Reading a nanobody's contacts on a bacterial recombinase domain

The target is a Tyr recombinase domain-containing protein from bacteria, possibly one domain of a longer chain. Tyrosine recombinases cut and rejoin DNA. The binder is a nanobody, a single antibody domain that reaches its target through three loops, CDR1, CDR2 and CDR3. Both chains are numbered sequentially from their first residue, so the nanobody numbers don't follow an antibody scheme.

Target sequence: MKIAVPLKRRISMGASTKTRILSDQELKLFFESFNLEKKTDWYYYHVFRIQYLTALRISDMMRLTTDQVKTKHFYIIEKKTGKKREVYLCDEAFTLSNNLCKHAEKASFKHILTKKDDSSYRRSIKLYCKKAKINPDRVSTHSFRKTIANKVSILKGTKAASKLLNHSKLSTTELYLDGSQQSIESAIDLVSGGL

Starting nanobody: QVQLVESGGGLVQAGGSLTLSCVASGRTESIFAMGWFRQAPGKEREFVAAINWFNGRTNYADSVKGRFTISRDDAKNTVYLQMNSLKPEETAVYYCAAGSRRPRLDSAEYYTYWGQGTQVTVSS

Folding the sequences together gives this model.
């Protein structure tokens, strides 16, 4: 007989309060829930997909300028830590960023993200989870950052994942661009279902 | 709202090669994937090849793997189908298709926009 989880304690069997990662199936369902003919879906698809591919915090994405994303490689100062961070856009992320750049420039915005309210992103991720029939409990924009870091850790080790999350150095970028970039793109390709 | 125009069809001898092009216009920012389907007289439309617009991942029908190559030019909003070692049974109208949601690349029902088609005739 299977032990039923009590309704009063459904939030977690492990008593964890931290932001959760998404499984491979959940990622597939989430990103498949968008219809790009709808302007709102188009916008949030680009935002969340770029976040997943870059591991950037949403607060730092909100500070990305249209000029910065015209190259695949640039530096930012992280809002939360004040640290210099190197940002590398893989081909997919670069294409998506250019689309947001064109969208923003038509409306005369200097930043690629035109919605300036943090709560809009938090609400939207939960709405798309619901649309995709994914449990939204403990899912936030940090879930994408944690999920991609976990995948990098499995494929390239903990040091690579730590560099993705916390450090931007020229030596890290060289490793990332030469061998690591191909490995991360291959891992993302595998786990995304190739679509 | 997305228009697709194929070109490059024509007559070719068996064993020959041909490149099809499909130019997308209109609201092309809404495209997840583009693909090629073909329909021979008296037969159902069948999947040939498709490409994901954001990550470039490709999918091919088993019958064309190794002989056909799908590619894209982002700057021109154009997808190409390079067809090598053509066989007479590949004579068909070839259709370009584009989809804006849930990409099941090998299924026509997931493609919203279609071109008018281009005739490919492979002679013996």
């Amino acid at each position: 007989m299977k032990i039923a989880v009590p309704l009063k304690r459904r939030i977690s069997m492990g008593a964890s309060t931290k932001t959760r990662i998404l499984s491979d199936q959940e990622l597939k369902l989430f990103f498949e829930s968008f219809n790009l003919e709808k302007k709102t879906d188009w916008y949030y698809y680009h935002v969340f997909r770029i976040q997943y591919l870059t591991a950037l915090r949403i607060s730092d994405m909100m500070r990305l300028t249209t000029d910065q994303v015209k190259t695949k490689h640039f530096y930012i100062i992280e809002k939360k830590t004040g640290k210099k961070r190197e940002v590398y856009l893989c081909d997919e992320a670069f294409t998506l960023s250019n689309n947001l750049c064109k969208h923003a420039e038509k409306a005369s915005f200097k930043h690629i993200l035109t919605k300036k309210d943090d709560s809009s992103y938090r609400r939207s991720i939960k709405l798309y989870c619901k649309k995709a029939k994914i449990n939204p409990d403990r899912v936030s924009t940090h879930s994408f950052r944690k999920t991609i870091a976990n995948k990098v850790s499995i494929l390239k080790g903990t040091k690579a994942a730590s560099k993705l999350l916390n450090h931007s150095k020229l030596s890290t970028t060289e490793l990332y661009l030469d061998g690591s970039q191909q490995s991360i793109e291959s891992a993302i390709d595998l786990v995304s279902g190739g679509l | 709202q997305v228009q697709l125009v194929e070109s490059g069809g024509g007559l070719v001898q068996a064993g020959g090669s041909l490149t099809l092009s499909c130019v997308a216009s209109g609201r092309t920012e809404s495209i997840f994937a583009m693909g090629w389907f073909r329909q021979a007289p008296g037969k159902e439309r069948e999947f040939v090849a498709a490409i994901n617009w954001f990550n470039g991942r490709t999918n091919y029908a088993d019958s064309v793997k190794g002989r056909f190559t799908i590619s894209r030019d982002d700057a021109k909003n154009t997808v190409y189908l390079q067809m090598n070692s053509l066989k007479p049974e590949e004579t068909a109208v070839y259709y370009c298709a584009a989809g804006s949601r849930r990409p099941r690349l090998d299924s026509a029902e997931y493609y919203t926009y279609w071109g008018q088609g281009t005739q490919v005739t492979v002679s013996s």

Structures and outcomes here are computed, not measured: each effect comes from how a structure prediction model rates the interface.

In the starting model, the nanobody sits over a target loop, Phe34 to Glu37, and the helices beside it. From CDR1, binder Glu29 makes a backbone hydrogen bond to target Trp42, while binder Ser30 and Phe32 rest against target Leu36. From CDR2, binder Phe54 reaches target Leu36, Tyr45, Glu92 and Leu96. In CDR3, binder Ser100 pairs backbone to backbone with target Leu36, binder Arg101 lies on target Asn35, binder Arg102 lies on target Glu32, and binder Tyr113 hydrogen-bonds to target Glu37. Each round below makes one or two replacements and compares the result with the baseline, the best design so far.

The opening round tries Y113D, in CDR3. It is predicted to weaken affinity for the target. Tyr113 had a hydrogen bond to target Glu37 and lay against it; Asp113 instead puts a negative charge near that negative residue. Repulsion is the likely reason, even though neighboring binder Thr112 picks up its own hydrogen bond to Glu37. The baseline stays as it was.

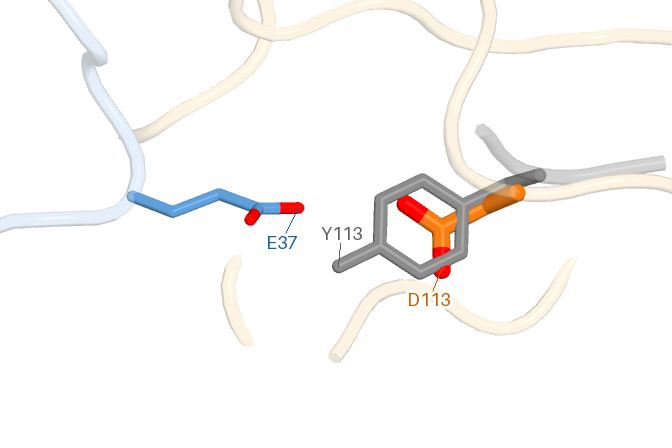
Close-up of Y113D, with target Glu37 drawn. Dashes in these pictures mark polar contacts in a single prediction; the description keeps to bonds found in a majority of the models.

Next comes R102S, also in CDR3. Given this replacement, the model would expect binding that is about unaltered. Arg102 lay against target Glu32, whereas the much smaller Ser102 only grazes Phe31 and Glu32. Elsewhere, binder Asn55 gains a side-chain hydrogen bond to the backbone of target Ser192, which may make up for the lost contact. The starting design remains the baseline.

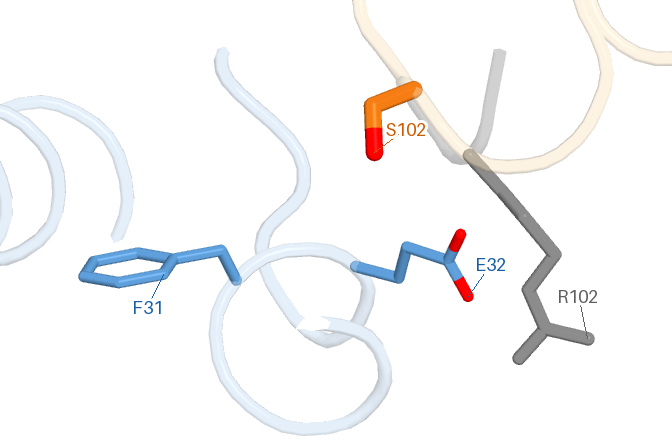
Close-up of R102S, with target Phe31 and Glu32 drawn.

The following round takes S107R, further along CDR3. For this one, the model expects binding to hold roughly level. Neither the old serine nor the new arginine keeps any lasting contact with the target, which probably explains the small effect. Binder Ser30 does lose its contact with target Leu36, without a clear cost. The baseline is unchanged.

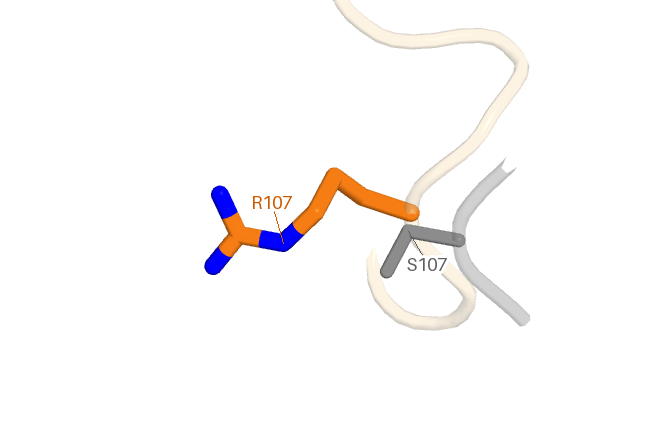
Close-up of S107R, with no target residue close enough to be drawn.

S100R changes the CDR3 residue that pairs with target Leu36. The variant's affinity probably sinks far below the baseline. Ser100 combined that backbone pairing with contact against target Glu37. With Arg100 the model can't settle on a trustworthy placement, so the new contacts can't be read and they offer no explanation for the drop. Ser100 stays.

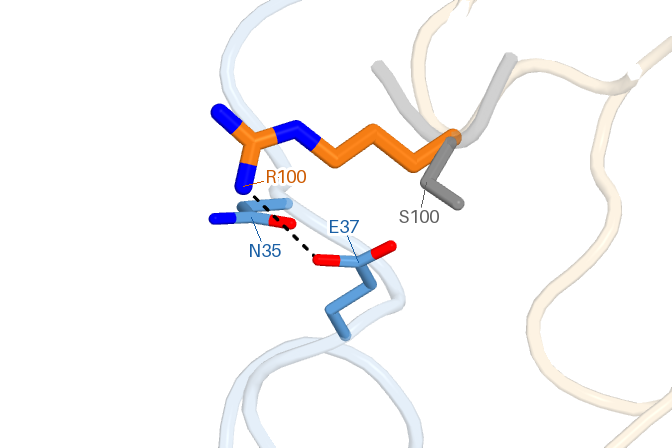
Close-up of S100R, with target Asn35 and Glu37 drawn.

The next round pairs two CDR3 replacements, S100F/Y113K. The binder with both is predicted to outbind the baseline. Phe100 keeps the backbone pairing with target Leu36 and the contact with Glu37, while Lys113 gives up Tyr113's hydrogen bond and merely brushes Glu37. Binder Arg27 now hydrogen-bonds through its side chain to the backbone of Leu36, and binder Arg102 hydrogen-bonds to target Tyr45. The broad ring of Phe100 may help cover the loop, but the two changes were made together, so neither can claim the gain. S100F/Y113K becomes the new baseline.

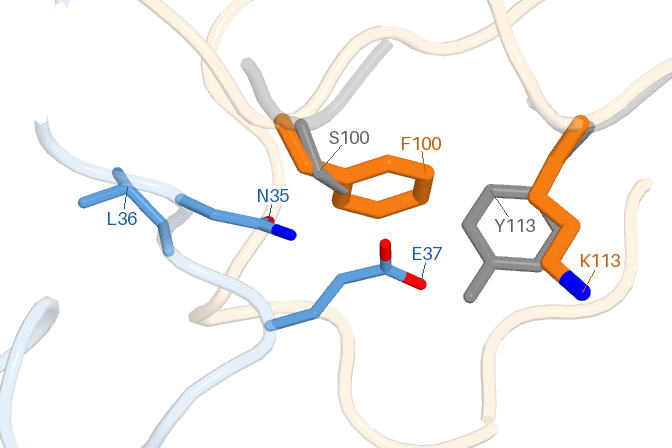
Close-up of S100F/Y113K, with target Asn35, Leu36 and Glu37 drawn.

S30D turns to CDR1. The binder bearing it is expected to stick to the target worse than the baseline does. Ser30 sat against target Leu36; Asp30 makes only marginal contact with Leu36, Glu37 and Trp42, and binder Arg27 loses its hydrogen bond to the Leu36 backbone. A negative charge is probably a poor match for greasy Leu36 and negative Glu37. The replacement is dropped.

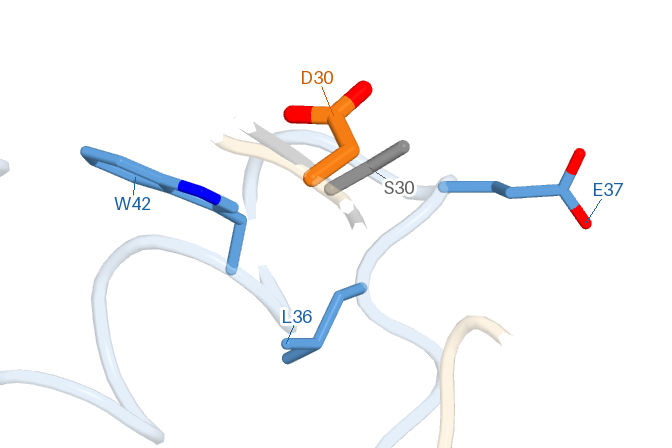
Close-up of S30D, with target Leu36, Glu37 and Trp42 drawn.

One residue earlier in CDR1, the next round tries E29D. It is predicted to leave affinity for the target about as it is. Asp29 keeps both the backbone hydrogen bond to target Trp42 and the contact with that residue. The charge is the same and the side chain only slightly shorter, so a small effect makes sense. The baseline keeps Glu29.

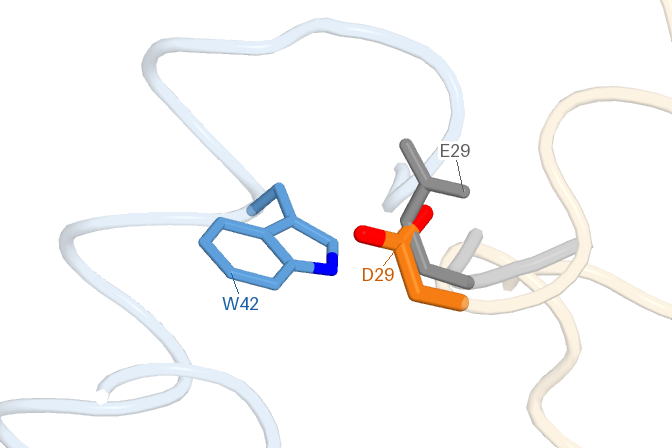
Close-up of E29D, with target Trp42 drawn.

R27D/F32W makes two CDR1 replacements at once. Given the pair, the model would expect binding that is greatly diminished. Arg27's side chain had hydrogen bonds to the backbone of target Leu36 and Glu37, and Asp27 holds no lasting contact. Trp32 stays on Leu36 but loses Phe32's contact with target Tyr45. Losing the arginine's bonds is a plausible cause, though this round can't separate the two changes. Neither is kept.

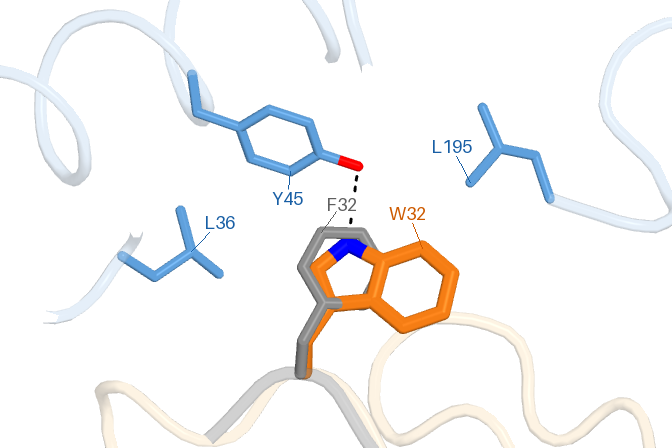
Close-up of F32W, with target Leu36, Tyr45 and Leu195 drawn.

F32M revisits that CDR1 position alone. For it, the model expects binding to hold about steady. Met32 touches the same two target residues as Phe32, Leu36 and Tyr45. Both side chains are greasy, which probably lets one stand in for the other. The baseline keeps Phe32.

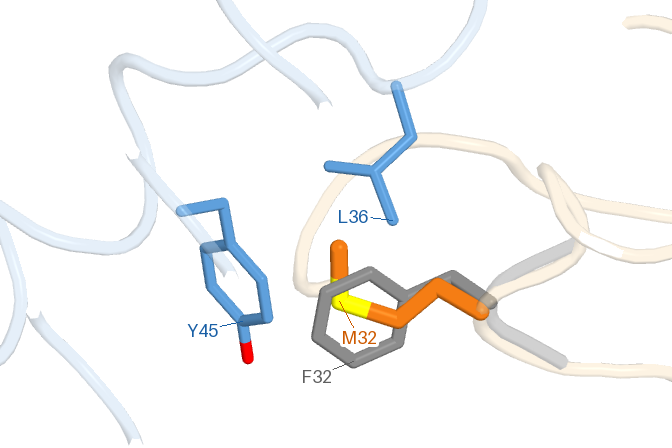
Close-up of F32M, with target Leu36 and Tyr45 drawn.

F100N/L105F returns to CDR3. This variant's affinity probably sinks below the baseline. Asn100 retains the backbone pairing with target Leu36 and adds side-chain hydrogen bonds to target Asn35 and Glu37, yet Phe105 loses Leu105's contact with target Leu195, and binder Arg27 loses its bond to the Leu36 backbone. The added polar bonds seem not to repay what is lost, but the shares of the two replacements remain unknown. Both are set aside.

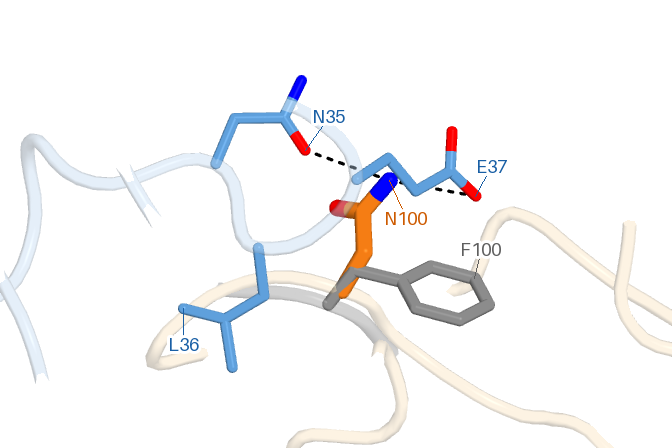
Close-up of F100N, with target Asn35, Leu36 and Glu37 drawn.

R27P/R101V changes one arginine in CDR1 and one in CDR3. The binder with both is predicted to underperform the baseline. Pro27 has no side-chain hydrogen bond to offer the backbone of target Leu36 and Glu37. Val101 still rests on target Asn35 but can't keep Arg101's hydrogen bond to the backbone of target Glu32. Those lost polar bonds may be the reason, with the blame undivided. Both arginines stay in the baseline.

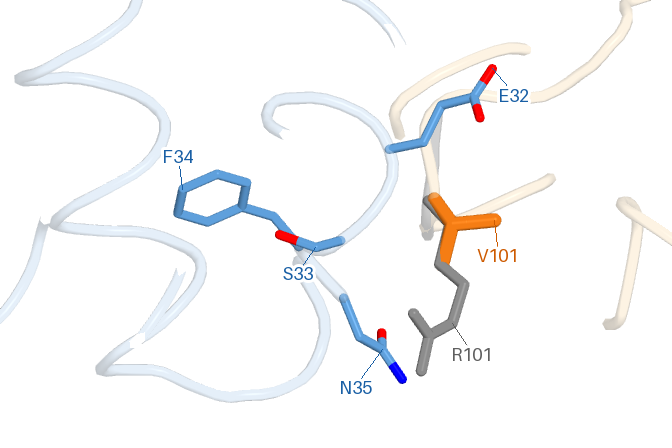
Close-up of R101V, with target Glu32, Ser33, Phe34 and Asn35 drawn.

R27L tests the CDR1 arginine position by itself. The binder bearing it is predicted to stick to the target far worse than the baseline. Leu27 makes no lasting contact, so the hydrogen bonds to the backbone of target Leu36 and Glu37 are gone. Binder Ser30 gains one to Leu36, while binder Arg102 loses its bond to target Tyr45. A greasy side chain can't replace arginine's polar reach, a likely cause here. Arg27 stays.

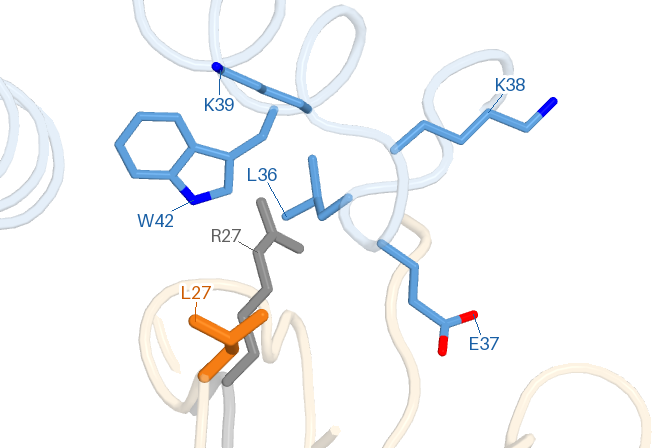
Close-up of R27L, with target Leu36, Glu37, Lys38, Lys39 and Trp42 drawn.

R102Y brings the work back to CDR3. It is predicted to improve affinity for the target. Arg102 had hydrogen bonds to target Tyr45 and the backbone of Leu195, but its positive charge also sat near target Arg49. Tyr102 gives up those bonds and keeps the contacts with target Phe31 and Glu32. Its aromatic ring, without the charge, may suit this patch better. R102Y joins S100F/Y113K in the new baseline.

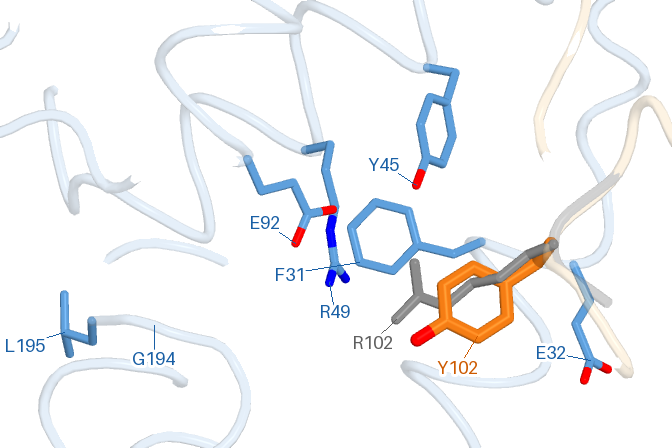
Close-up of R102Y, with target Phe31, Glu32, Tyr45, Arg49, Glu92, Gly194 and Leu195 drawn.

Next door in CDR3 is R101F. Given this replacement, the model would expect binding that is severely diminished. Arg101 lay against target Asn35; Phe101 does too, and adds target Phe34. On contacts alone this looks like a fair trade, so they don't explain the size of the drop. The baseline keeps Arg101.

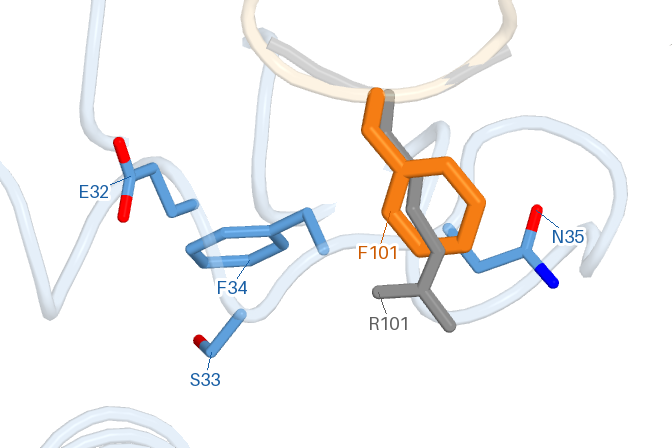
Close-up of R101F, with target Glu32, Ser33, Phe34 and Asn35 drawn.

F100Y adds a single hydroxyl to the CDR3 phenylalanine. For it, the model expects binding to fall a long way. Tyr100 shows the same contacts as Phe100, the backbone pairing with target Leu36 and the touch on Glu37, while binder Tyr102 trades target Phe31 for Leu195. The extra polar group may be unwelcome here, but the contacts don't settle it. Phe100 stays.

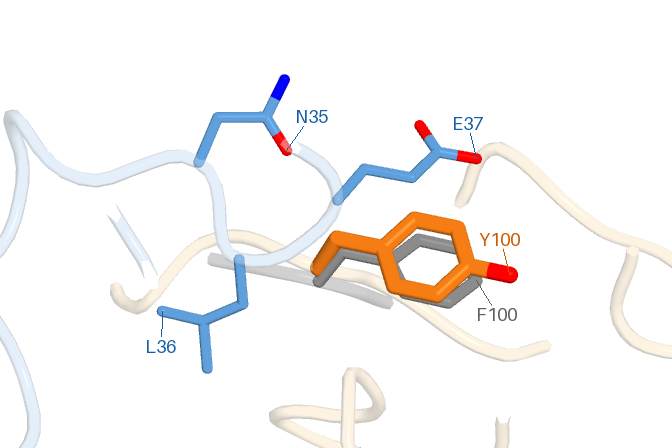
Close-up of F100Y, with target Asn35, Leu36 and Glu37 drawn.

R27F puts an aromatic ring at the CDR1 arginine position. The variant's affinity probably sinks below the baseline. Phe27 lies against target Lys39 and Trp42, but the side-chain hydrogen bond to the Leu36 backbone is lost. The new ring contacts apparently don't make up for it. The baseline keeps Arg27.

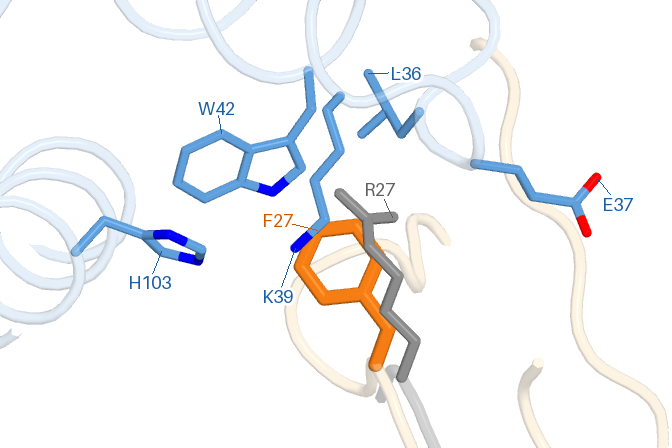
Close-up of R27F, with target Leu36, Glu37, Lys39, Trp42 and His103 drawn.

The best design is therefore the starting nanobody with S100F/Y113K and R102Y, and it is predicted to bind far better than the start. In its model, binder Arg104 also forms a salt bridge with target Glu32.

Final nanobody: QVQLVESGGGLVQAGGSLTLSCVASGRTESIFAMGWFRQAPGKEREFVAAINWFNGRTNYADSVKGRFTISRDDAKNTVYLQMNSLKPEETAVYYCAAGFRYPRLDSAEYYTKWGQGTQVTVSS

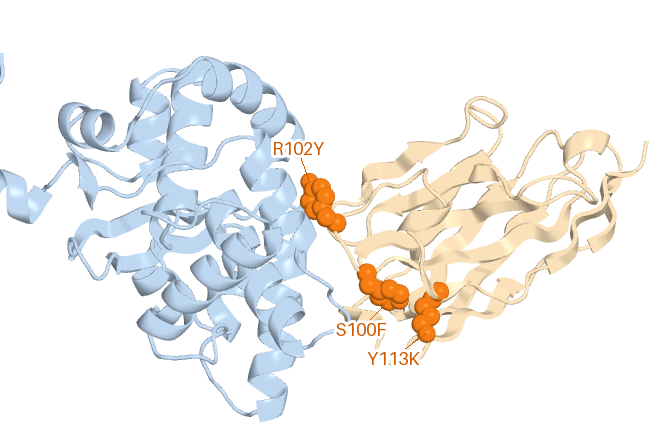
The whole final complex, target pale blue and binder pale orange, with the side chains that differ from the start as orange spheres.

What does this target want from a binder? The predictions favor a nanobody that grips the loop around target Leu36 with both CDR1 and CDR3. Position 27 wants arginine, whose side chain can bond to the loop's backbone: leucine and phenylalanine both lose out there, and aspartate and proline fare badly in paired changes. Position 100 favors phenylalanine, with the caveat that it arrived alongside Y113K; tyrosine and arginine fall far behind in their own rounds. Position 101 is best left as arginine, for reasons the contacts don't show. Position 102 favors tyrosine over arginine, while serine merely matched arginine in the starting design. Position 32 needs a greasy side chain, and phenylalanine or methionine will do. Position 30 prefers small serine to aspartate, and position 29 accepts glutamate or aspartate beside target Trp42. The clearest thing to avoid is new negative charge close to target Glu37, as Y113D and S30D both suggest.